Reading a helical minibinder against a DUF3168 protein, one edit at a time

The target is a DUF3168 domain-containing protein from Curtobacterium.

Target sequence: MSTTLATSDLTKLRDEITAAITAAGITAVAYLPDRLNPPLALVQPGSPYIEPSKTSRPGAVRWAIHHEVILLVAPGDKRHQTVSLDALIEDSLGALVPFGIDQVAQPYSLQIGQNGPSYFAARIQLTTTR

The starting binder is a 77-residue minibinder.

Starting binder sequence: HLSEEEAREAREELGQAVFIALSTQLAGVVDAMARREAEQAPGMSEEEQERVKQRRQRIGRTLHRGIIAIYYGILSL

Co-folded model of the target and the binder:
Amino acid sequence: MSTTLATSDLTKLRDEITAAITAAGITAVAYLPDRLNPPLALVQPGSPYIEPSKTSRPGAVRWAIHHEVILLVAPGDKRHQTVSLDALIEDSLGALVPFGIDQVAQPYSLQIGQNGPSYFAARIQLTTTR
Amino acid sequence: HLSEEEAREAREELGQAVFIALSTQLAGVVDAMARREAEQAPGMSEEEQERVKQRRQRIGRTLHRGIIAIYYGILSL
């Protein structure tokens, strides 16, 4: 069991989360693209990003690594947006089962840019122990 | 002689590793299919393009459900 994180481990974990979402048939990116084509999943570090795990002991530190997956659906009728976001959440939760799902925060309206469109969005919070 | 706790942790580690490996392979297959569809798109109507996309998504979802079943199967060993 390793108690030390290497830089390649963090990149590998992010890539694994992204690949798992892609495997579920969802477009997944690690950065917000200039053009959004929802439905879309954005994988990003959480806050805090990394902290000692609750199961750590002196000399046997394990790391809790937090990520957020931001889900966006296309603009449209409010009823359709709600149904679409629920479906996207369900598919994403299936894809993320091994990554330590903490919660899905209350859906919210996310505006991209100062005068850009608003998207109905959800945030899935993940904690993976390494 | 693993403890019950140690055996459970080993199964979880194995399940996670297998799930991730299979998901990575499936993601590659899905991406390759999408690229081939894009190469063929100039010769397709919009209806044909949507039909091909829907079939790919159905295949992907079916295989993904299999990966999830394998994961929980490993956890049950």

Everything below is computed, not measured: the structures are predicted models, and the effect of each edit was judged from how favorably a structure prediction model rated the interface.

The first candidate carried Q16→R in the binder's first helix. In the starting design, which served as the first template, the Q16 side chain lay against the target's P98 and made a hydrogen bond to that residue's backbone. The edit was predicted to be neutral, so the template stayed as it was. R16 still rested on P98, but the hydrogen bond was gone. Arginine's long, partly greasy chain can probably cover a proline about as well as glutamine does, which may be why little changed.

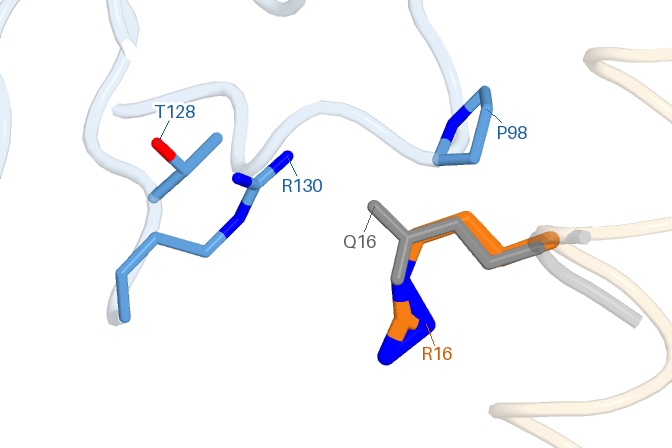
Close-up of Q16→R near target residues P98, T128 and R130, with the old side chain in gray, the new one in orange and the target in blue. These views use one predicted model apiece and draw its polar contacts as dashes; a bond that most other predictions lack is treated as absent in the text.

Next came S23→T, also in helix 1, at a position where the template's small serine sat against the target's A20. This candidate scored below the template, and the edit was dropped. T23 was no longer placed with confidence. Threonine is serine plus one methyl group, so the likely problem is bulk: there may be little spare room beside A20.

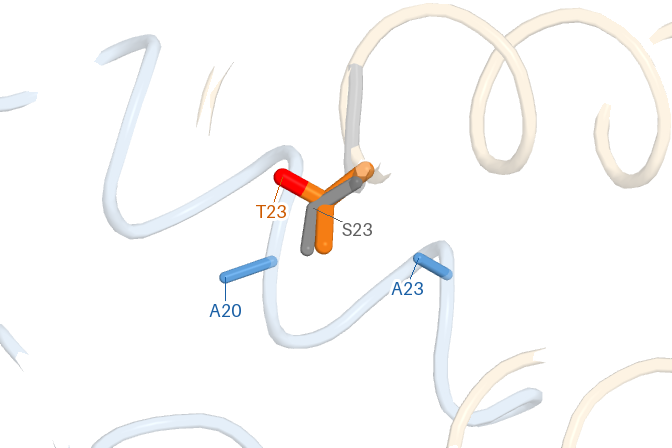
Close-up of S23→T, with target residues A20 and A23 drawn.

The third candidate combined two edits, F19→V in helix 1 and H64→R in helix 2. In the template, F19 covered the target's A95, V97 and P98, while H64 lay against A23, A24 and A95. Predicted affinity was much lower, and the template was kept. Neither new side chain settled into a reliable position. Valine is far smaller than phenylalanine, and arginine brings a charge to a patch of alanines, so either edit could have done the harm. This candidate alone can't say which.

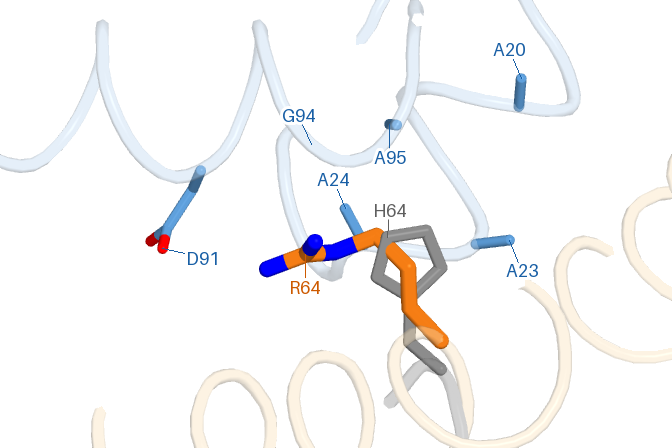
Close-up of H64→R, with target residues A20, A23, A24, D91, G94 and A95 drawn.

V52→K tested a helix 2 position where the template's valine had no steady contact with the target. The predicted effect was close to nil, and the template did not change. K52 made no steady contact either. A residue this far from the partner probably has little direct say in binding, whatever its charge.

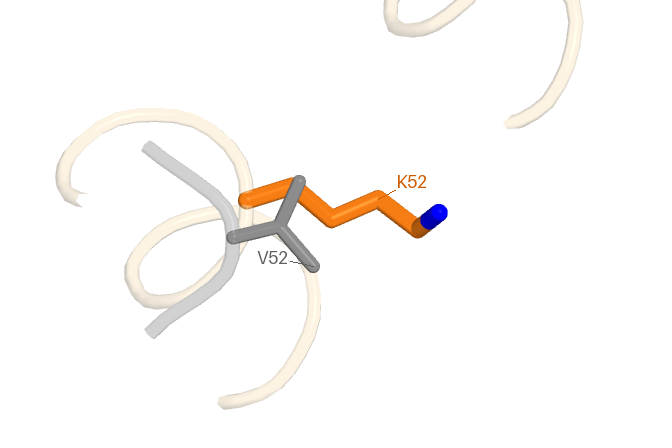
Close-up of V52→K, where no target residue is close enough to be drawn.

The following candidate returned to the serine beside the target's A20, this time with S23→D. It was predicted to bind far worse than the template, which was retained. The aspartate had no dependable placement. Its negative charge would face a small, nonpolar alanine that offers nothing to balance it, a plausible reason for the large drop.

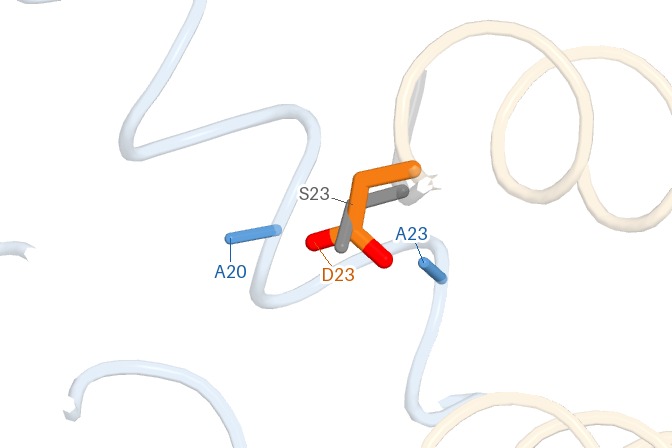
Close-up of S23→D, with target residues A20 and A23 drawn.

H64→F changed the helix 2 histidine that touched the target's A23, A24 and A95. This candidate scored above the template and became the new one, so F64 was carried forward. The phenylalanine kept all three contacts and added G94. Some neighbors shifted too: F19 picked up A20 but let go of V97, Y71 also lost V97, and I68 lost its contact with G94. A flat, fully nonpolar ring probably suits this alanine-lined surface better than the more polar histidine.

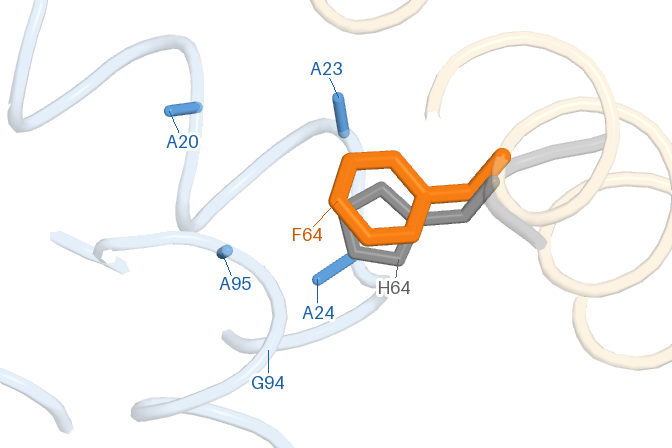
Close-up of H64→F, with target residues A20, A23, A24, G94 and A95 drawn.

A10→L enlarged a residue near the start of helix 1 that had no steady contact with the target. The edit was predicted to be neutral and was not carried forward. L10 didn't reach the target either, so the extra greasy bulk probably gained nothing to bury itself against.

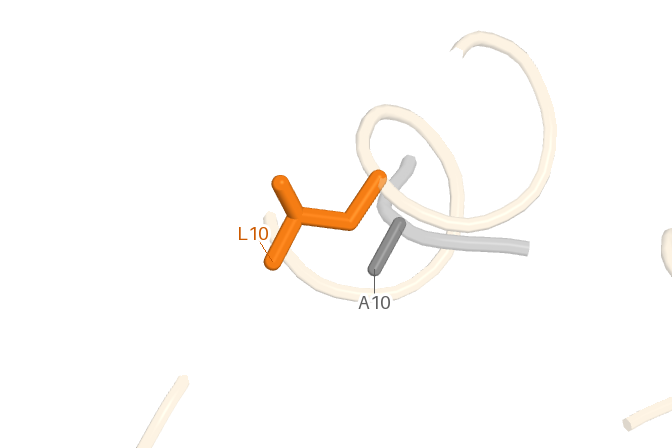
Close-up of A10→L, where no target residue is close enough to be drawn.

Q16→R was then tried again, now on the template containing F64. There, Q16 only grazed the target's P98. This time predicted affinity was lower, and Q16 stayed. The contacts don't explain it: R16 lay against P98 and formed a hydrogen bond to its backbone, which looks like more engagement, not less. The same edit had been neutral in the original design, so its value seems to depend on its surroundings.

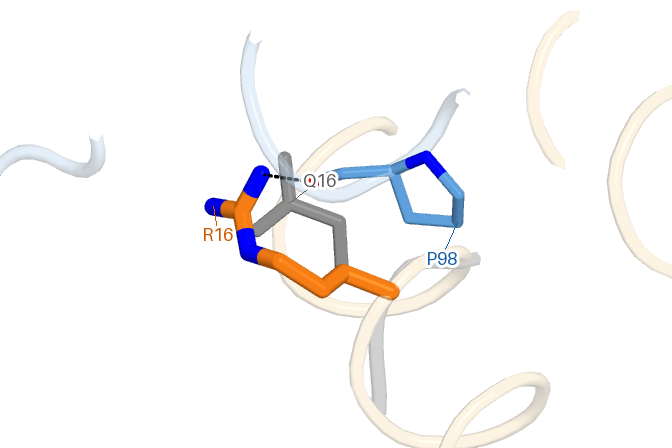
Close-up of Q16→R in the template carrying F64, with target residue P98 drawn.

A27→K replaced a small helix 1 residue that nestled against the target's A19 and T22. The predicted effect was strongly negative, and the alanine remained. K27 could not be placed reliably. A long, charged side chain is a poor substitute for a methyl group where two helices lie close together, so size and charge may both have counted against it.

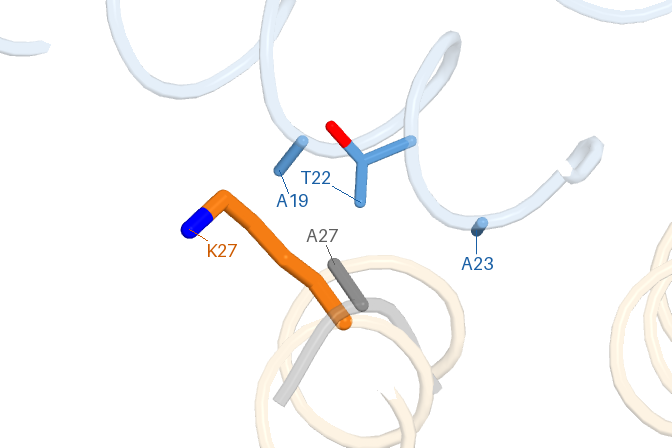
Close-up of A27→K, with target residues A19, T22 and A23 drawn.

With I20→Y, the edit fell on an isoleucine that touched the target's E16 and F99. The candidate scored far below the template and was set aside. Y20 had no trustworthy position. Tyrosine is longer and flatter than isoleucine and carries a polar hydroxyl, so it probably can't fill the same space.

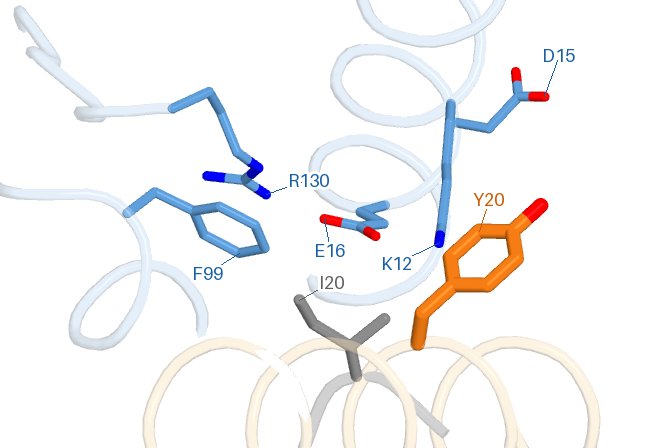
Close-up of I20→Y, with target residues K12, D15, E16, F99 and R130 drawn.

Position 16 came up again with Q16→F, in a template where the glutamine still made only marginal contact with the target's P98. This candidate was predicted to bind worse, and the glutamine was kept. Yet F16 touched P98, F99 and R130, a longer list of neighbors than before. The contacts leave the drop unexplained, and they are a reminder that more contacts don't guarantee a better prediction.

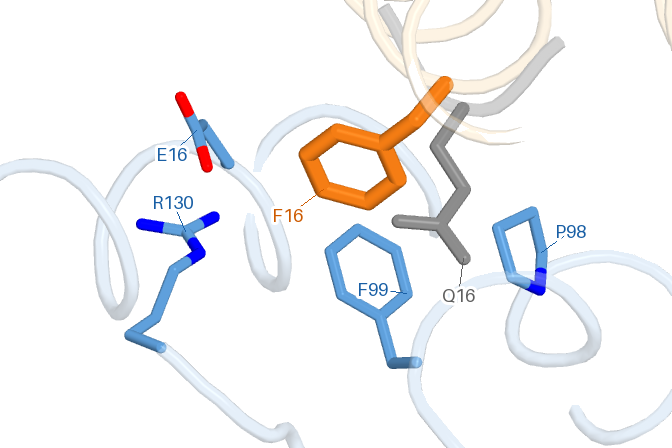
Close-up of Q16→F, with target residues E16, P98, F99 and R130 drawn.

The next candidate paired Q16→R with I68→Q in helix 2. In the template, Q16 and I68 each made only slight contact with the target, at P98 and G94 respectively. Together the edits were predicted to be beneficial, and both entered the template. R16 now lay against P98, and Q68 formed a hydrogen bond to the backbone of G94. Elsewhere, V30 gained T22 while F19 lost A20. Since Q16→R alone had scored lower on this same template, the polar Q68 is a likely contributor, but I68→Q was never tested by itself and the pairing may matter.

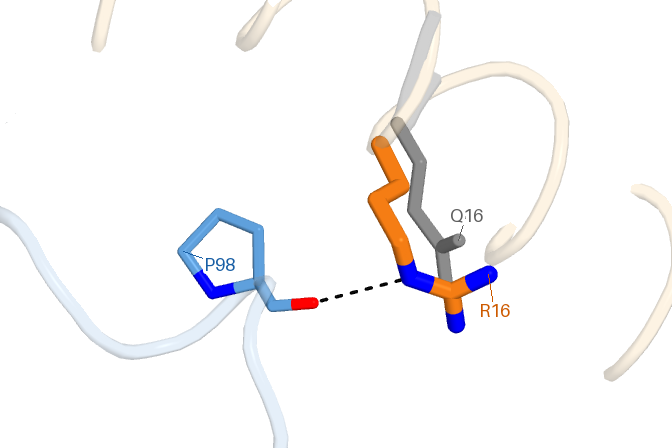
Close-up of Q16→R from the candidate that also carried I68→Q, with target residue P98 drawn.

I20→K put a positive charge where isoleucine met the target's E16 and F99. Predicted affinity fell sharply, and I20 was retained. The result is instructive because K20 still touched both residues and even formed a salt bridge with E16. The charge pairing apparently did not repay the loss of a compact, greasy side chain.

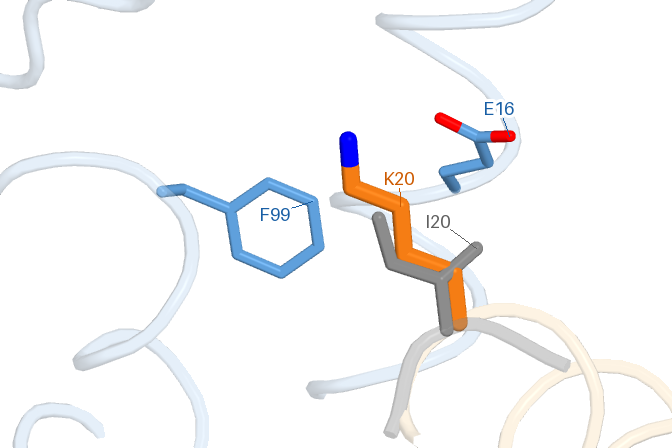
Close-up of I20→K, with target residues E16 and F99 drawn.

Two methionines arrived together in the following candidate, R16→M and Y71→M. In the template, R16 rested on the target's P98, and Y71 in helix 2 covered V97 and P98. The pair was predicted to be strongly deleterious, and neither edit was kept. Both methionines lacked a confident placement. Losing tyrosine's broad aromatic ring beside P98 may be part of the reason, but the two edits can't be separated here.

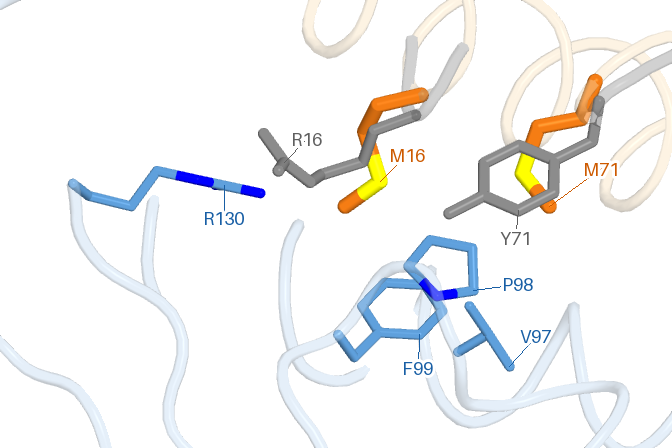
Close-up of R16→M and Y71→M, with target residues V97, P98, F99 and R130 drawn.

F19→V now appeared on its own, at a phenylalanine that covered the target's A95 and P98. The candidate scored far below the template, which kept F19. V19 had no settled position. With no second edit to share the blame, this suggests that valine is simply too small to cover the surface that the aromatic ring does. It also shows that F19→V could have accounted for much of the earlier double edit's loss, though H64→R remains untested alone.

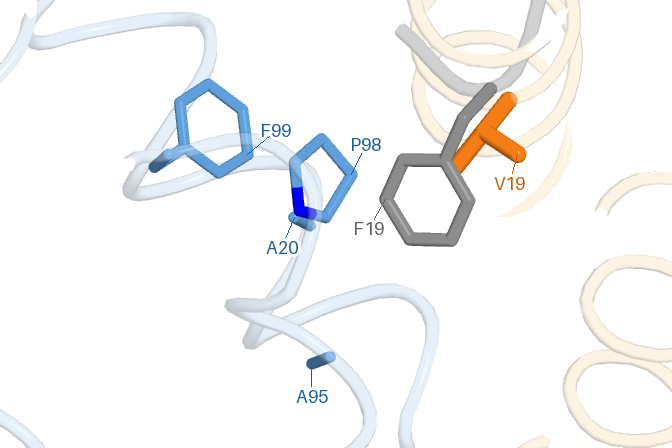
Close-up of F19→V, with target residues A20, A95, P98 and F99 drawn.

Y71→K tested the helix 2 tyrosine alone, where it lay against the target's V97 and P98. It was predicted to bind much worse, and the tyrosine stayed. K71 was not confidently placed. Lysine offers no ring to lay against the proline and brings a charge to a nonpolar spot, which probably explains the loss.

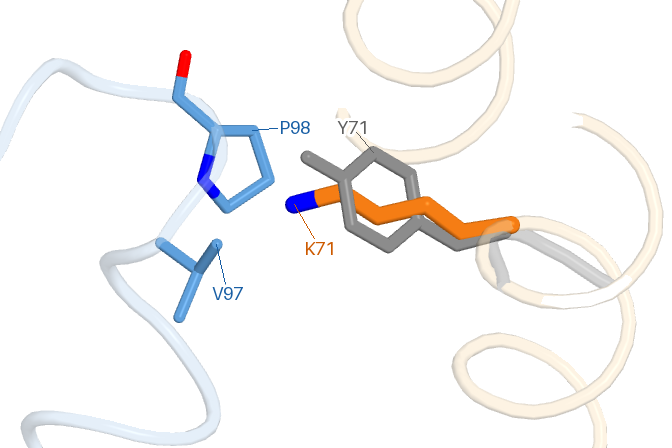
Close-up of Y71→K, with the variant laid onto the earlier design's pose and target residues V97 and P98 drawn.

G60→A added a single methyl group in helix 2, at a glycine that just brushed the target's A23. The predicted effect was positive, and A60 joined the template. The alanine itself made only light contact with T22, A23 and G25, but nearby Q57 now touched G25 and formed a hydrogen bond to T27. Alanine generally favors a helix more than glycine does, so a steadier helix 2 may have helped.

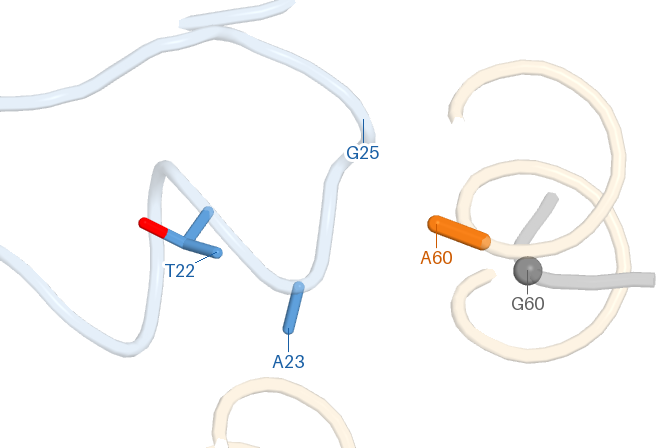
Close-up of G60→A, with target residues T22, A23 and G25 drawn.

A27→I revisited the small residue packed against the target's A19 and T22, this time with a greasy replacement. This candidate was predicted to bind far worse, and A27 remained. I27 touched A19, T22 and A23, but the whole binder shifted. R16 gained a backbone hydrogen bond to P98 and a contact with F99, and Y71 regained V97, while V30 lost T22 and Q57 lost both G25 and T27. The extra bulk probably pushed the helices out of their preferred fit.

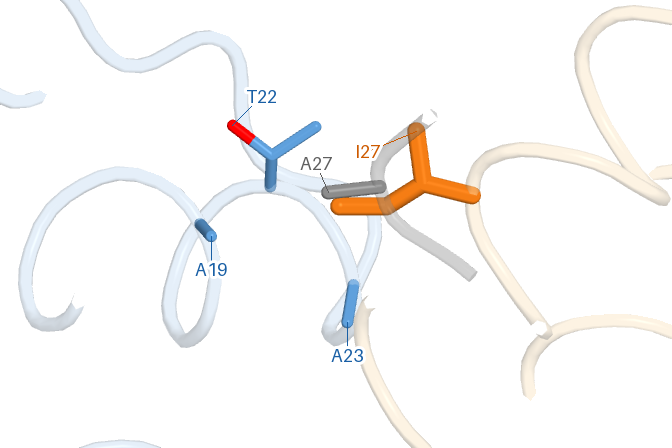
Close-up of A27→I, with target residues A19, T22 and A23 drawn.

That was the final candidate, so the best design is the template carrying Q16→R, G60→A, H64→F and I68→Q. It scored far above the starting binder, and its predicted interface is confident.

Final binder sequence: HLSEEEAREAREELGRAVFIALSTQLAGVVDAMARREAEQAPGMSEEEQERVKQRRQRIARTLFRGIQAIYYGILSL

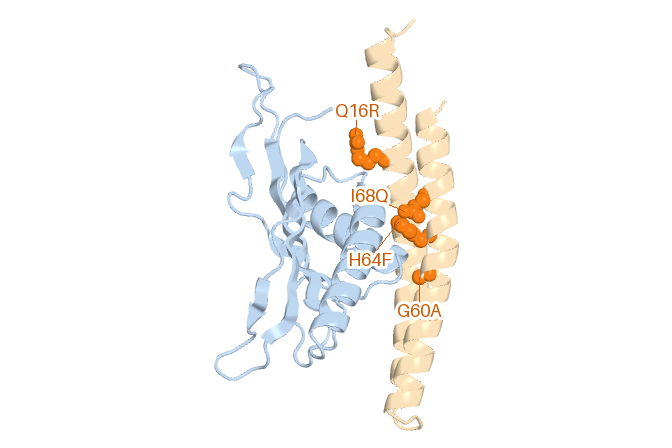
The whole final complex, with the target in pale blue, the binder in pale orange and the side chains that differ from the start shown as orange spheres.

What do the predictions favor against this target? Its surface here is mostly small and nonpolar, and they favor a binder that matches it closely. Binder position 19 needs a large aromatic, since phenylalanine covers A20, A95 and P98 and valine failed alone. Position 71 favors tyrosine against P98; lysine failed there, and methionine failed only in company. Position 64 favors phenylalanine over histidine, beside A23, A24 and A95. Position 20 wants isoleucine against E16 and F99, not tyrosine or lysine, even with a salt bridge on offer. Positions 23 and 27 should stay small: serine beside A20, alanine beside A19 and T22.

Polar groups seem useful at the edges, where Q57 reaches T27 and Q68 reaches the backbone of G94, though Q68 was only tested alongside R16. Position 16 is less clear, because arginine was neutral, worse or part of a gain depending on its surroundings, while phenylalanine scored lower. Alanine at position 60 is favored over glycine. The things to avoid are charge or added bulk where the helices meet closely, and the assumption that an extra contact is always an improvement.